The target was a leucine-rich repeat (LRR) protein from Haloactinospora alba.

Target sequence: MTELTLSNCPRVEEIPAGSLDSLSLSGAGWRDMSPLASQRSLRTLKLEVDNLEDITALARLPHLAELDLSECRSVNGLRPLLDMPSLTHLQVPDESWTFTESGTLTPALTELKARGANVTVLDARDIS

Starting binder sequence: PFNLPLKIKDAEHFIVELKHDGSPVEIEVDNGEIKDKETISDNHYKVTIKKISEKPVEVHFRRN

The two are predicted to dock like this:
Amino acid sequence: MTELTLSNCPRVEEIPAGSLDSLSLSGAGWRDMSPLASQRSLRTLKLEVDNLEDITALARLPHLAELDLSECRSVNGLRPLLDMPSLTHLQVPDESWTFTESGTLTPALTELKARGANVTVLDARDIS
Amino acid sequence: PFNLPLKIKDAEHFIVELKHDGSPVEIEVDNGEIKDKETISDNHYKVTIKKISEKPVEVHFRRN
Repeated sequence: MTELTLSNCPRVEEIPAGSLDSLSLSGAGWRDMSPLASQRSLRTLKLEVDNLEDITALARLPHLAELDLSECRSVNGLRPLLDMPSLTHLQVPDESWTFTESGTLTPALTELKARGANVTVLDARDIS
Repeated sequence: PFNLPLKIKDAEHFIVELKHDGSPVEIEVDNGEIKDKETISDNHYKVTIKKISEKPVEVHFRRN
């Protein structure tokens, strides 16, 4: 088991494929997840990436079971999560993109919960 | 042998934290300077690195 945390790393050029079980990353300037698409061994991923919008590439990660997006503020749509074959635990922030205007979870999150995934909504500013 | 070569561009100071199982690893940095190294436990390291050249910093975790 290999767990890597990278902090204050705006431009990560190379992470070797197939060697990581867990990755926690903050400060990257990525707008999509293509830089991680080859990390086929990942089981756990936590991201604090302010500019991350497109998570489509996460569906390419065959073993990713735990995903923490609670510190991401710009994600544009969660439907790609429905295509992730191993996803069982998801943390998302209490943001406008996680709820409908009527205050219910968005359809993608509702479907994930209906499939048995553990979906947790976290307030990143106040978790005391 | 366990090898994890990272290439990091544009960060002037950054932190790499590695937790692994198995035997201890050595940490080698190219094009950067280790400013602080904390061994949290036998297989758990936290390293603060400063960029010292225009080449990407390379961080290698290797077993003996």

All structures and binding outcomes described here were computed, and none was measured in an experiment.

The first design changed the starting binder from D to M at position 10 and H to S at position 13, and predicted affinity fell. Binder D10, in a loop, had formed a salt bridge with target R11, while the backbone of binder H13, in strand 2, had hydrogen-bonded to target N8. Methionine cannot replace that charge pairing, a plausible cost, but the new complex was too uncertain to show what either mutation did.

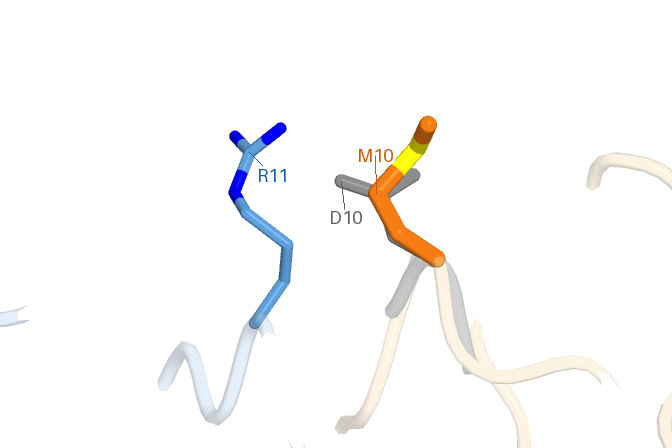
D to M at binder position 10 beside target R11, with the old side chain gray, the new one orange and the target blue. Here and below, any dashes link polar atoms that lie close in one sampled model; the text follows the consensus of the predictions, so the two can differ.

The next design combined F to Y at position 2, F to Y at position 14 and E to Q at position 17. Predicted binding was weaker than for the starting binder, still the running best. Binder F2 had rested against target T2, binder F14 against target C9, and binder E17 had paired its backbone with target T5. No reliable binding mode emerged, so a penalty for burying the added hydroxyls was only one possible explanation.

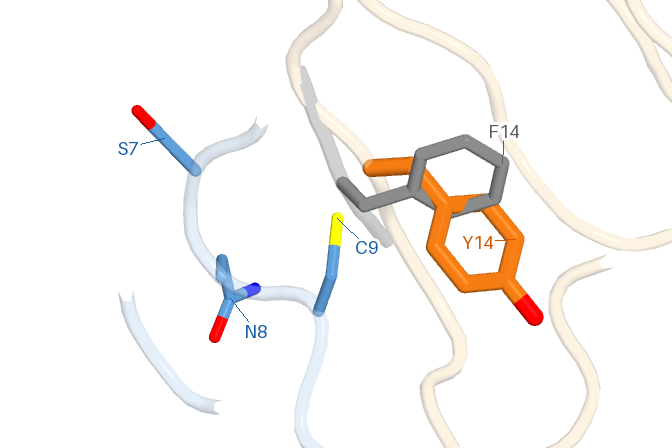
F to Y at binder position 14, with target S7, N8 and C9.

With L to Q at position 4, L to S at position 6 and L to M at position 18, predicted affinity was lower. In strand 1, binder L4 had contacted target L4, P16 and L20, and binder L6 had contacted target L4 and I15. Binder L18, in strand 2, had only grazed the target. Polar side chains probably suited this hydrophobic patch poorly, although the mutant could not be placed with confidence.

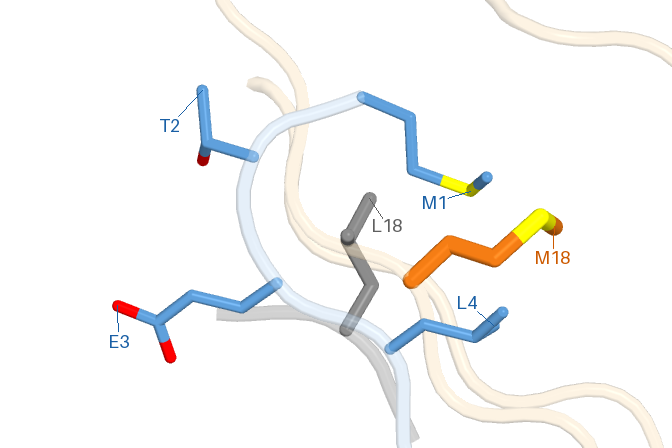
L to M at binder position 18, with target M1, T2, E3 and L4.

Mutating I to T at position 52 left predicted affinity about the same. Neither side chain at this binder loop position made a lasting contact with the target, and the starting binder remained the running best.

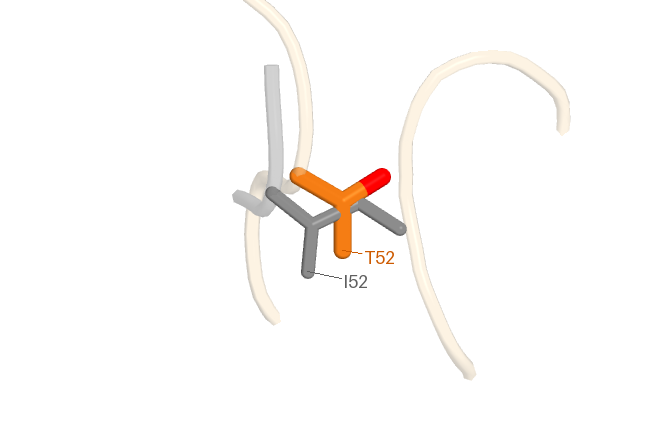
I to T at binder position 52, with no target residue near enough to draw.

Mutating I to T at position 15 made predicted binding stronger, and this design became the running best. The strand 2 residue kept its backbone hydrogen bond with target S7, and neighboring binder F14 gained contact with target N8. Threonine keeps the branched shape that favors a strand while adding polarity, which may have suited a position across from a serine.

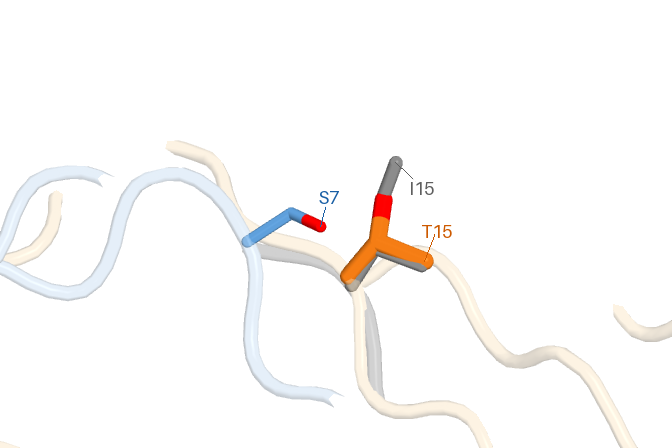
I to T at binder position 15, across from target S7.

On this T15 background came F to Y at position 2 and E to D at position 17. Predicted affinity fell sharply. Binder Y2 still lay against target T2, and binder D17 kept the backbone bond to target T5 while adding packing there. Elsewhere, binder L6 shifted from target L4 to target L6 and P16, binder F61 replaced binder P5 against target P16, and binder F14 left target N8. Aspartate's low preference for strands may have contributed, but its effect was not separated from the tyrosine's.

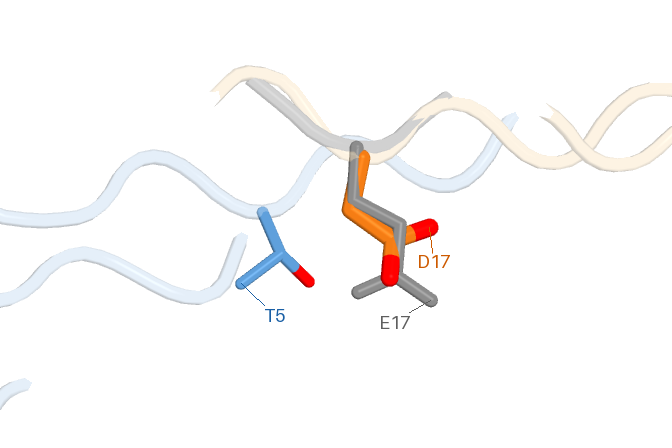
E to D at binder position 17, with target T5.

A design carrying L to A at position 4, D to E at position 10 and A to F at position 11 had much weaker predicted binding. Binder L4 had reached target P16 and L20, binder D10 had paired with target R11, and binder A11 had sat against target P10. None of the replacements held a steady contact, and binder P5, L6 and I8 also lost packing. Alanine may have been too small for the hydrophobic patch, or phenylalanine too bulky for the loop.

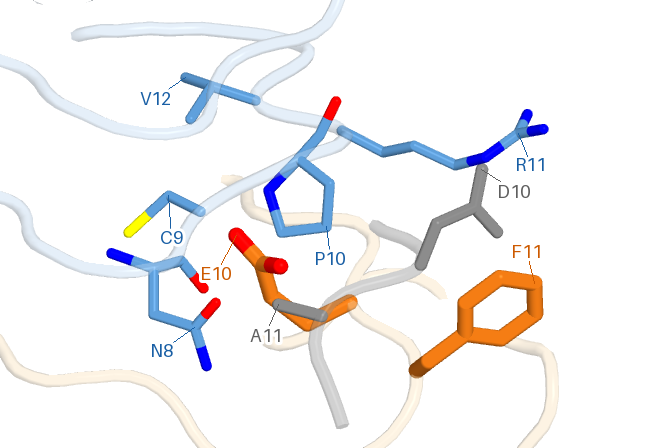
D to E at binder position 10 and A to F at position 11, with target N8 through V12.

For I to P at position 8, V to A at position 16 and P to Q at position 56, predicted affinity was far lower. Binder I8 had contacted target C9 and binder V16 had contacted target L6, whereas binder P56 had only skimmed target E13. Proline removes a backbone hydrogen-bond donor and could have distorted strand 1, and alanine offered less hydrophobic surface on strand 2. Without a dependable model of the complex, both remained conjectures.

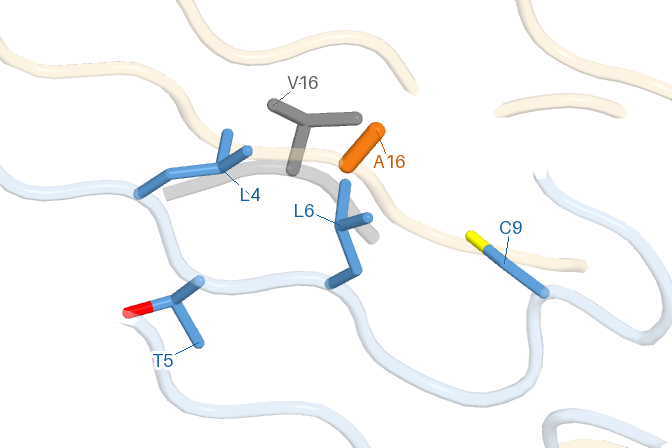
V to A at binder position 16, with target L4, T5, L6 and C9.

Another design joined L to Q at position 4, D to E at position 10 and L to M at position 18, and predicted affinity fell. Binder E10 preserved the salt bridge with target R11, and binder M18 stayed marginal. Binder Q4, however, gave up the leucine's packing against target P16 and L20. Binder F2 moved onto those residues, binder L6 traded target L4 for target L6, and binder P5 and F14 lost contacts. This pointed to position 4 as the likeliest cause, without isolating it.

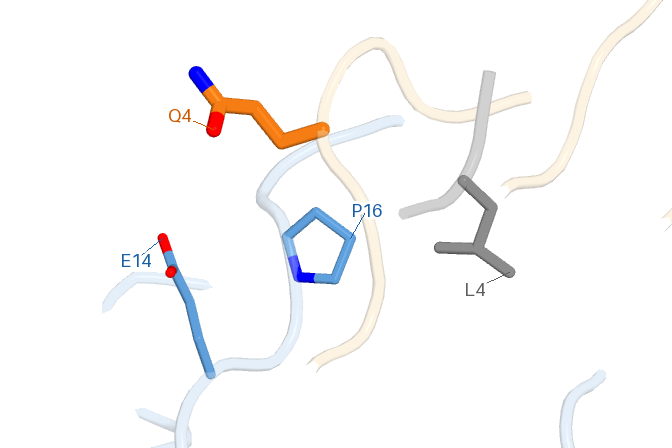
L to Q at binder position 4 near target E14 and P16, with the old binder overlaid on the new pose.

Changing K to R at position 19 and D to E at position 21 left predicted binding essentially unchanged, and the pair was not carried forward. Binder R19 kept the backbone pairing and packing with target E3, and binder E21 kept the hydrogen bonds and packing with target M1. Both mutations conserved charge, and backbone pairing can survive a side-chain swap, which probably explained the tolerance.

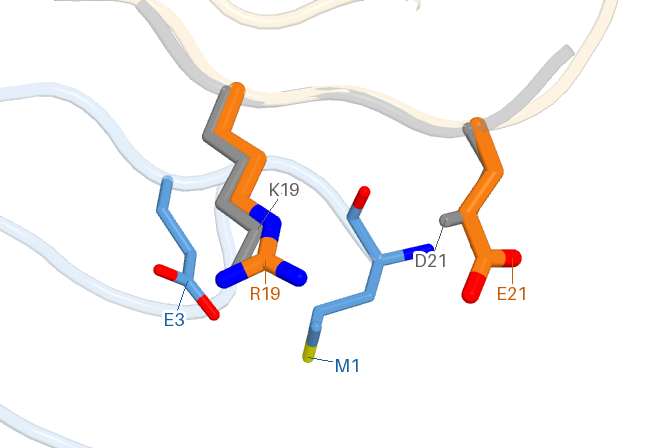
K to R at binder position 19 and D to E at position 21, with target M1 and E3.

The single mutation I to M at position 8 made predicted binding much weaker. The isoleucine in strand 1 had packed against target C9, but methionine only brushed target C9, P10 and R11. Since both side chains are hydrophobic, the site appeared to need isoleucine's compact, branched shape or its preference for strands.

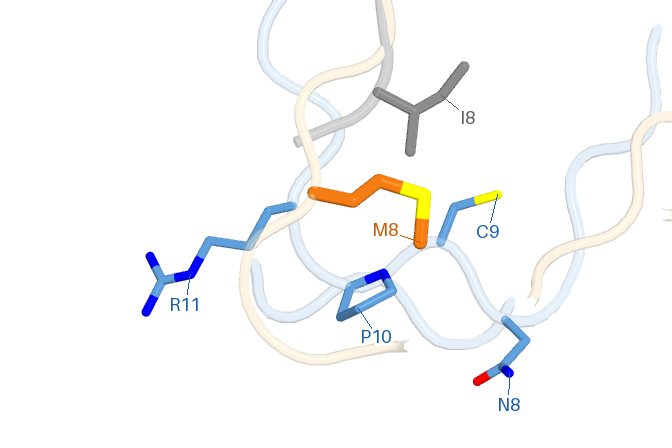
I to M at binder position 8 near target N8 through R11, with the old binder superimposed on the new pose.

With H to Q at position 13 and H to R at position 20, predicted affinity rose, and both mutations joined T15 in the running best. Binder Q13 retained the backbone hydrogen bond to target N8. Farther along strand 2, binder R20 packed against target T2, which the histidine had scarcely reached, while binder F14 lost contact with target N8. Arginine's longer reach was a plausible source of the gain, though neither mutation was tried alone.

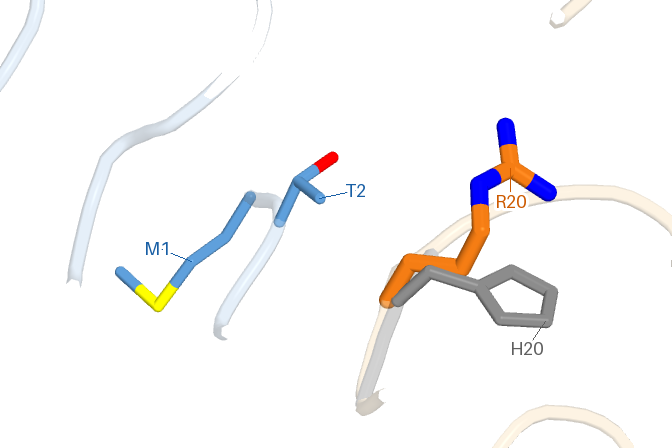
H to R at binder position 20, with target M1 and T2.

The next design introduced F to Y at position 2, L to Q at position 4 and D to E at position 21. Its predicted affinity was far lower than that of the updated running best. Binder Y2 lost steady contact with target T2, and binder Q4 no longer packed against target L4, P16 and L20. Binder E21 kept its backbone pairing with target M1 but lacked aspartate's side-chain hydrogen bond. Binder P5 also left target P16. Added contacts from binder L6 and K7 apparently did not offset a more polar start to strand 1.

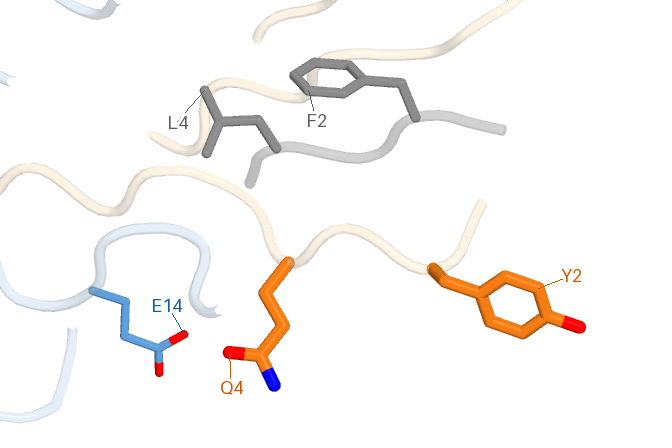
L to Q at binder position 4 and F to Y at position 2, with target E14 and the old binder laid over the new pose.

After E to S at position 26, predicted affinity held about level. This strand 3 position had no persistent target contact with or without its charge, and the mutation was not kept.

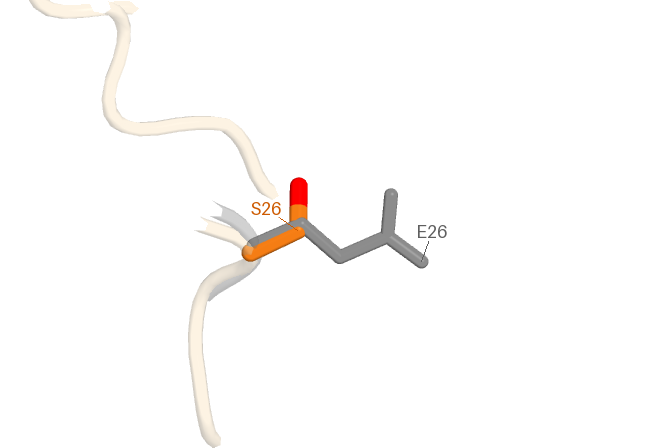
E to S at binder position 26, with no target residue within drawing range.

Pairing F to D at position 2 with V to T at position 16 gave much weaker predicted binding. Binder F2 had leaned on target T2, and binder V16 on target L6. Aspartate replaced an aromatic ring with a charge, and threonine put a hydroxyl where valine had met a leucine. Either could have spoiled the packing, but the modeled arrangement was too doubtful to tell.

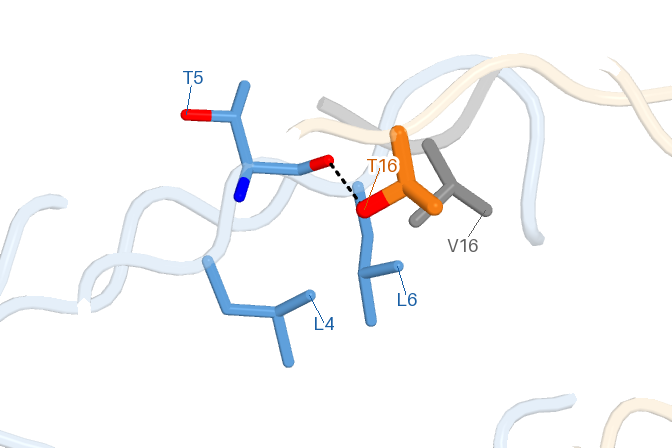
V to T at binder position 16, with target L4, T5 and L6.

A design with I to V at position 27 showed little change in predicted affinity. The mutation shortened a strand 3 side chain that did not steadily engage the target in either form, and the running best stood.

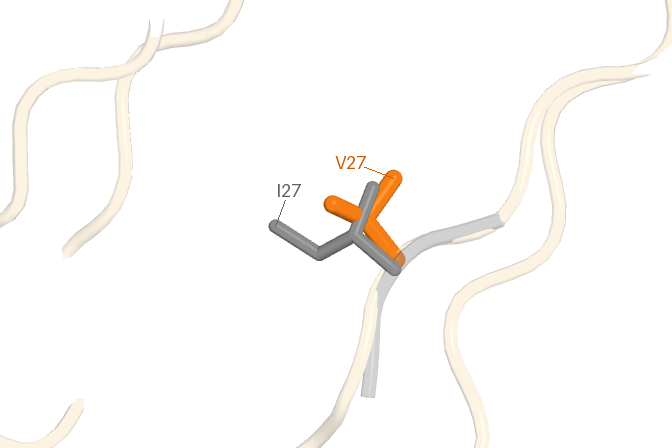
I to V at binder position 27, with no target residue close enough to show.

Combining V to L at position 25, K to L at position 37 and H to R at position 60 gave higher predicted affinity and a new running best. These binder positions lay in a loop, strand 4 and strand 6, respectively, and none held a target contact before or after. At the interface, binder L18 gained packing against target L4, and binder R20 gained a hydrogen bond to target T2. An indirect effect through the binder's fold was possible, but the contacts did not reveal how it arose or which mutation mattered.

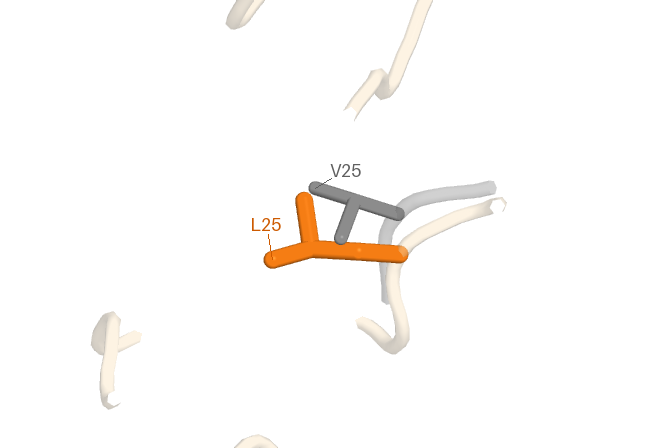
V to L at binder position 25, with no target residue near enough to appear.

That design was the best overall, with far stronger predicted binding than the start and a confidently modeled interface. It carried Q13, T15, R20, L25, L37 and R60.

Final binder sequence: PFNLPLKIKDAEQFTVELKRDGSPLEIEVDNGEIKDLETISDNHYKVTIKKISEKPVEVRFRRN

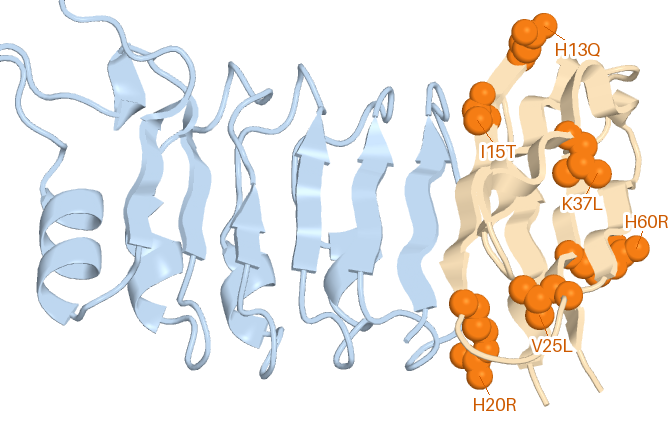
The whole final complex, with the target pale blue, the binder pale orange and the side chains that differ from the start as orange spheres.

The predictions favored a binder whose strand 2 paired with the target's first strand, with the backbones of binder T15, E17 and K19 bonded to target S7, T5 and E3, and binder D21 extending the pairing to target M1. Threonine was preferred over isoleucine at position 15, the only gain traced to a single mutation. Between those positions, binder F14, V16 and L18 supplied nonpolar packing against target C9, L6 and L4, and the long, polar binder R20 reached target T2.

On strand 1, the predictions favored hydrophobic side chains: binder F2 against target T2, binder L4 and L6 on the patch around target L4 and P16, and isoleucine rather than methionine at position 8, against target C9 and V12. The backbones of binder K7 and K9 bonded to target E13 and R11. In the adjoining loop, the best design kept an acid at position 10 for target R11 and a small alanine at position 11 for target P10.

Predicted affinity fell in every design that made binder position 2, 4, 6, 14 or 16 more polar or smaller, and in those with proline at 8, phenylalanine at 11 or aspartate at 17. Those mutations always came with others, so they were reasons for caution rather than individually established faults. Charge-preserving swaps at positions 19 and 21 were tolerated together, and positions away from the interface appeared to offer the most freedom.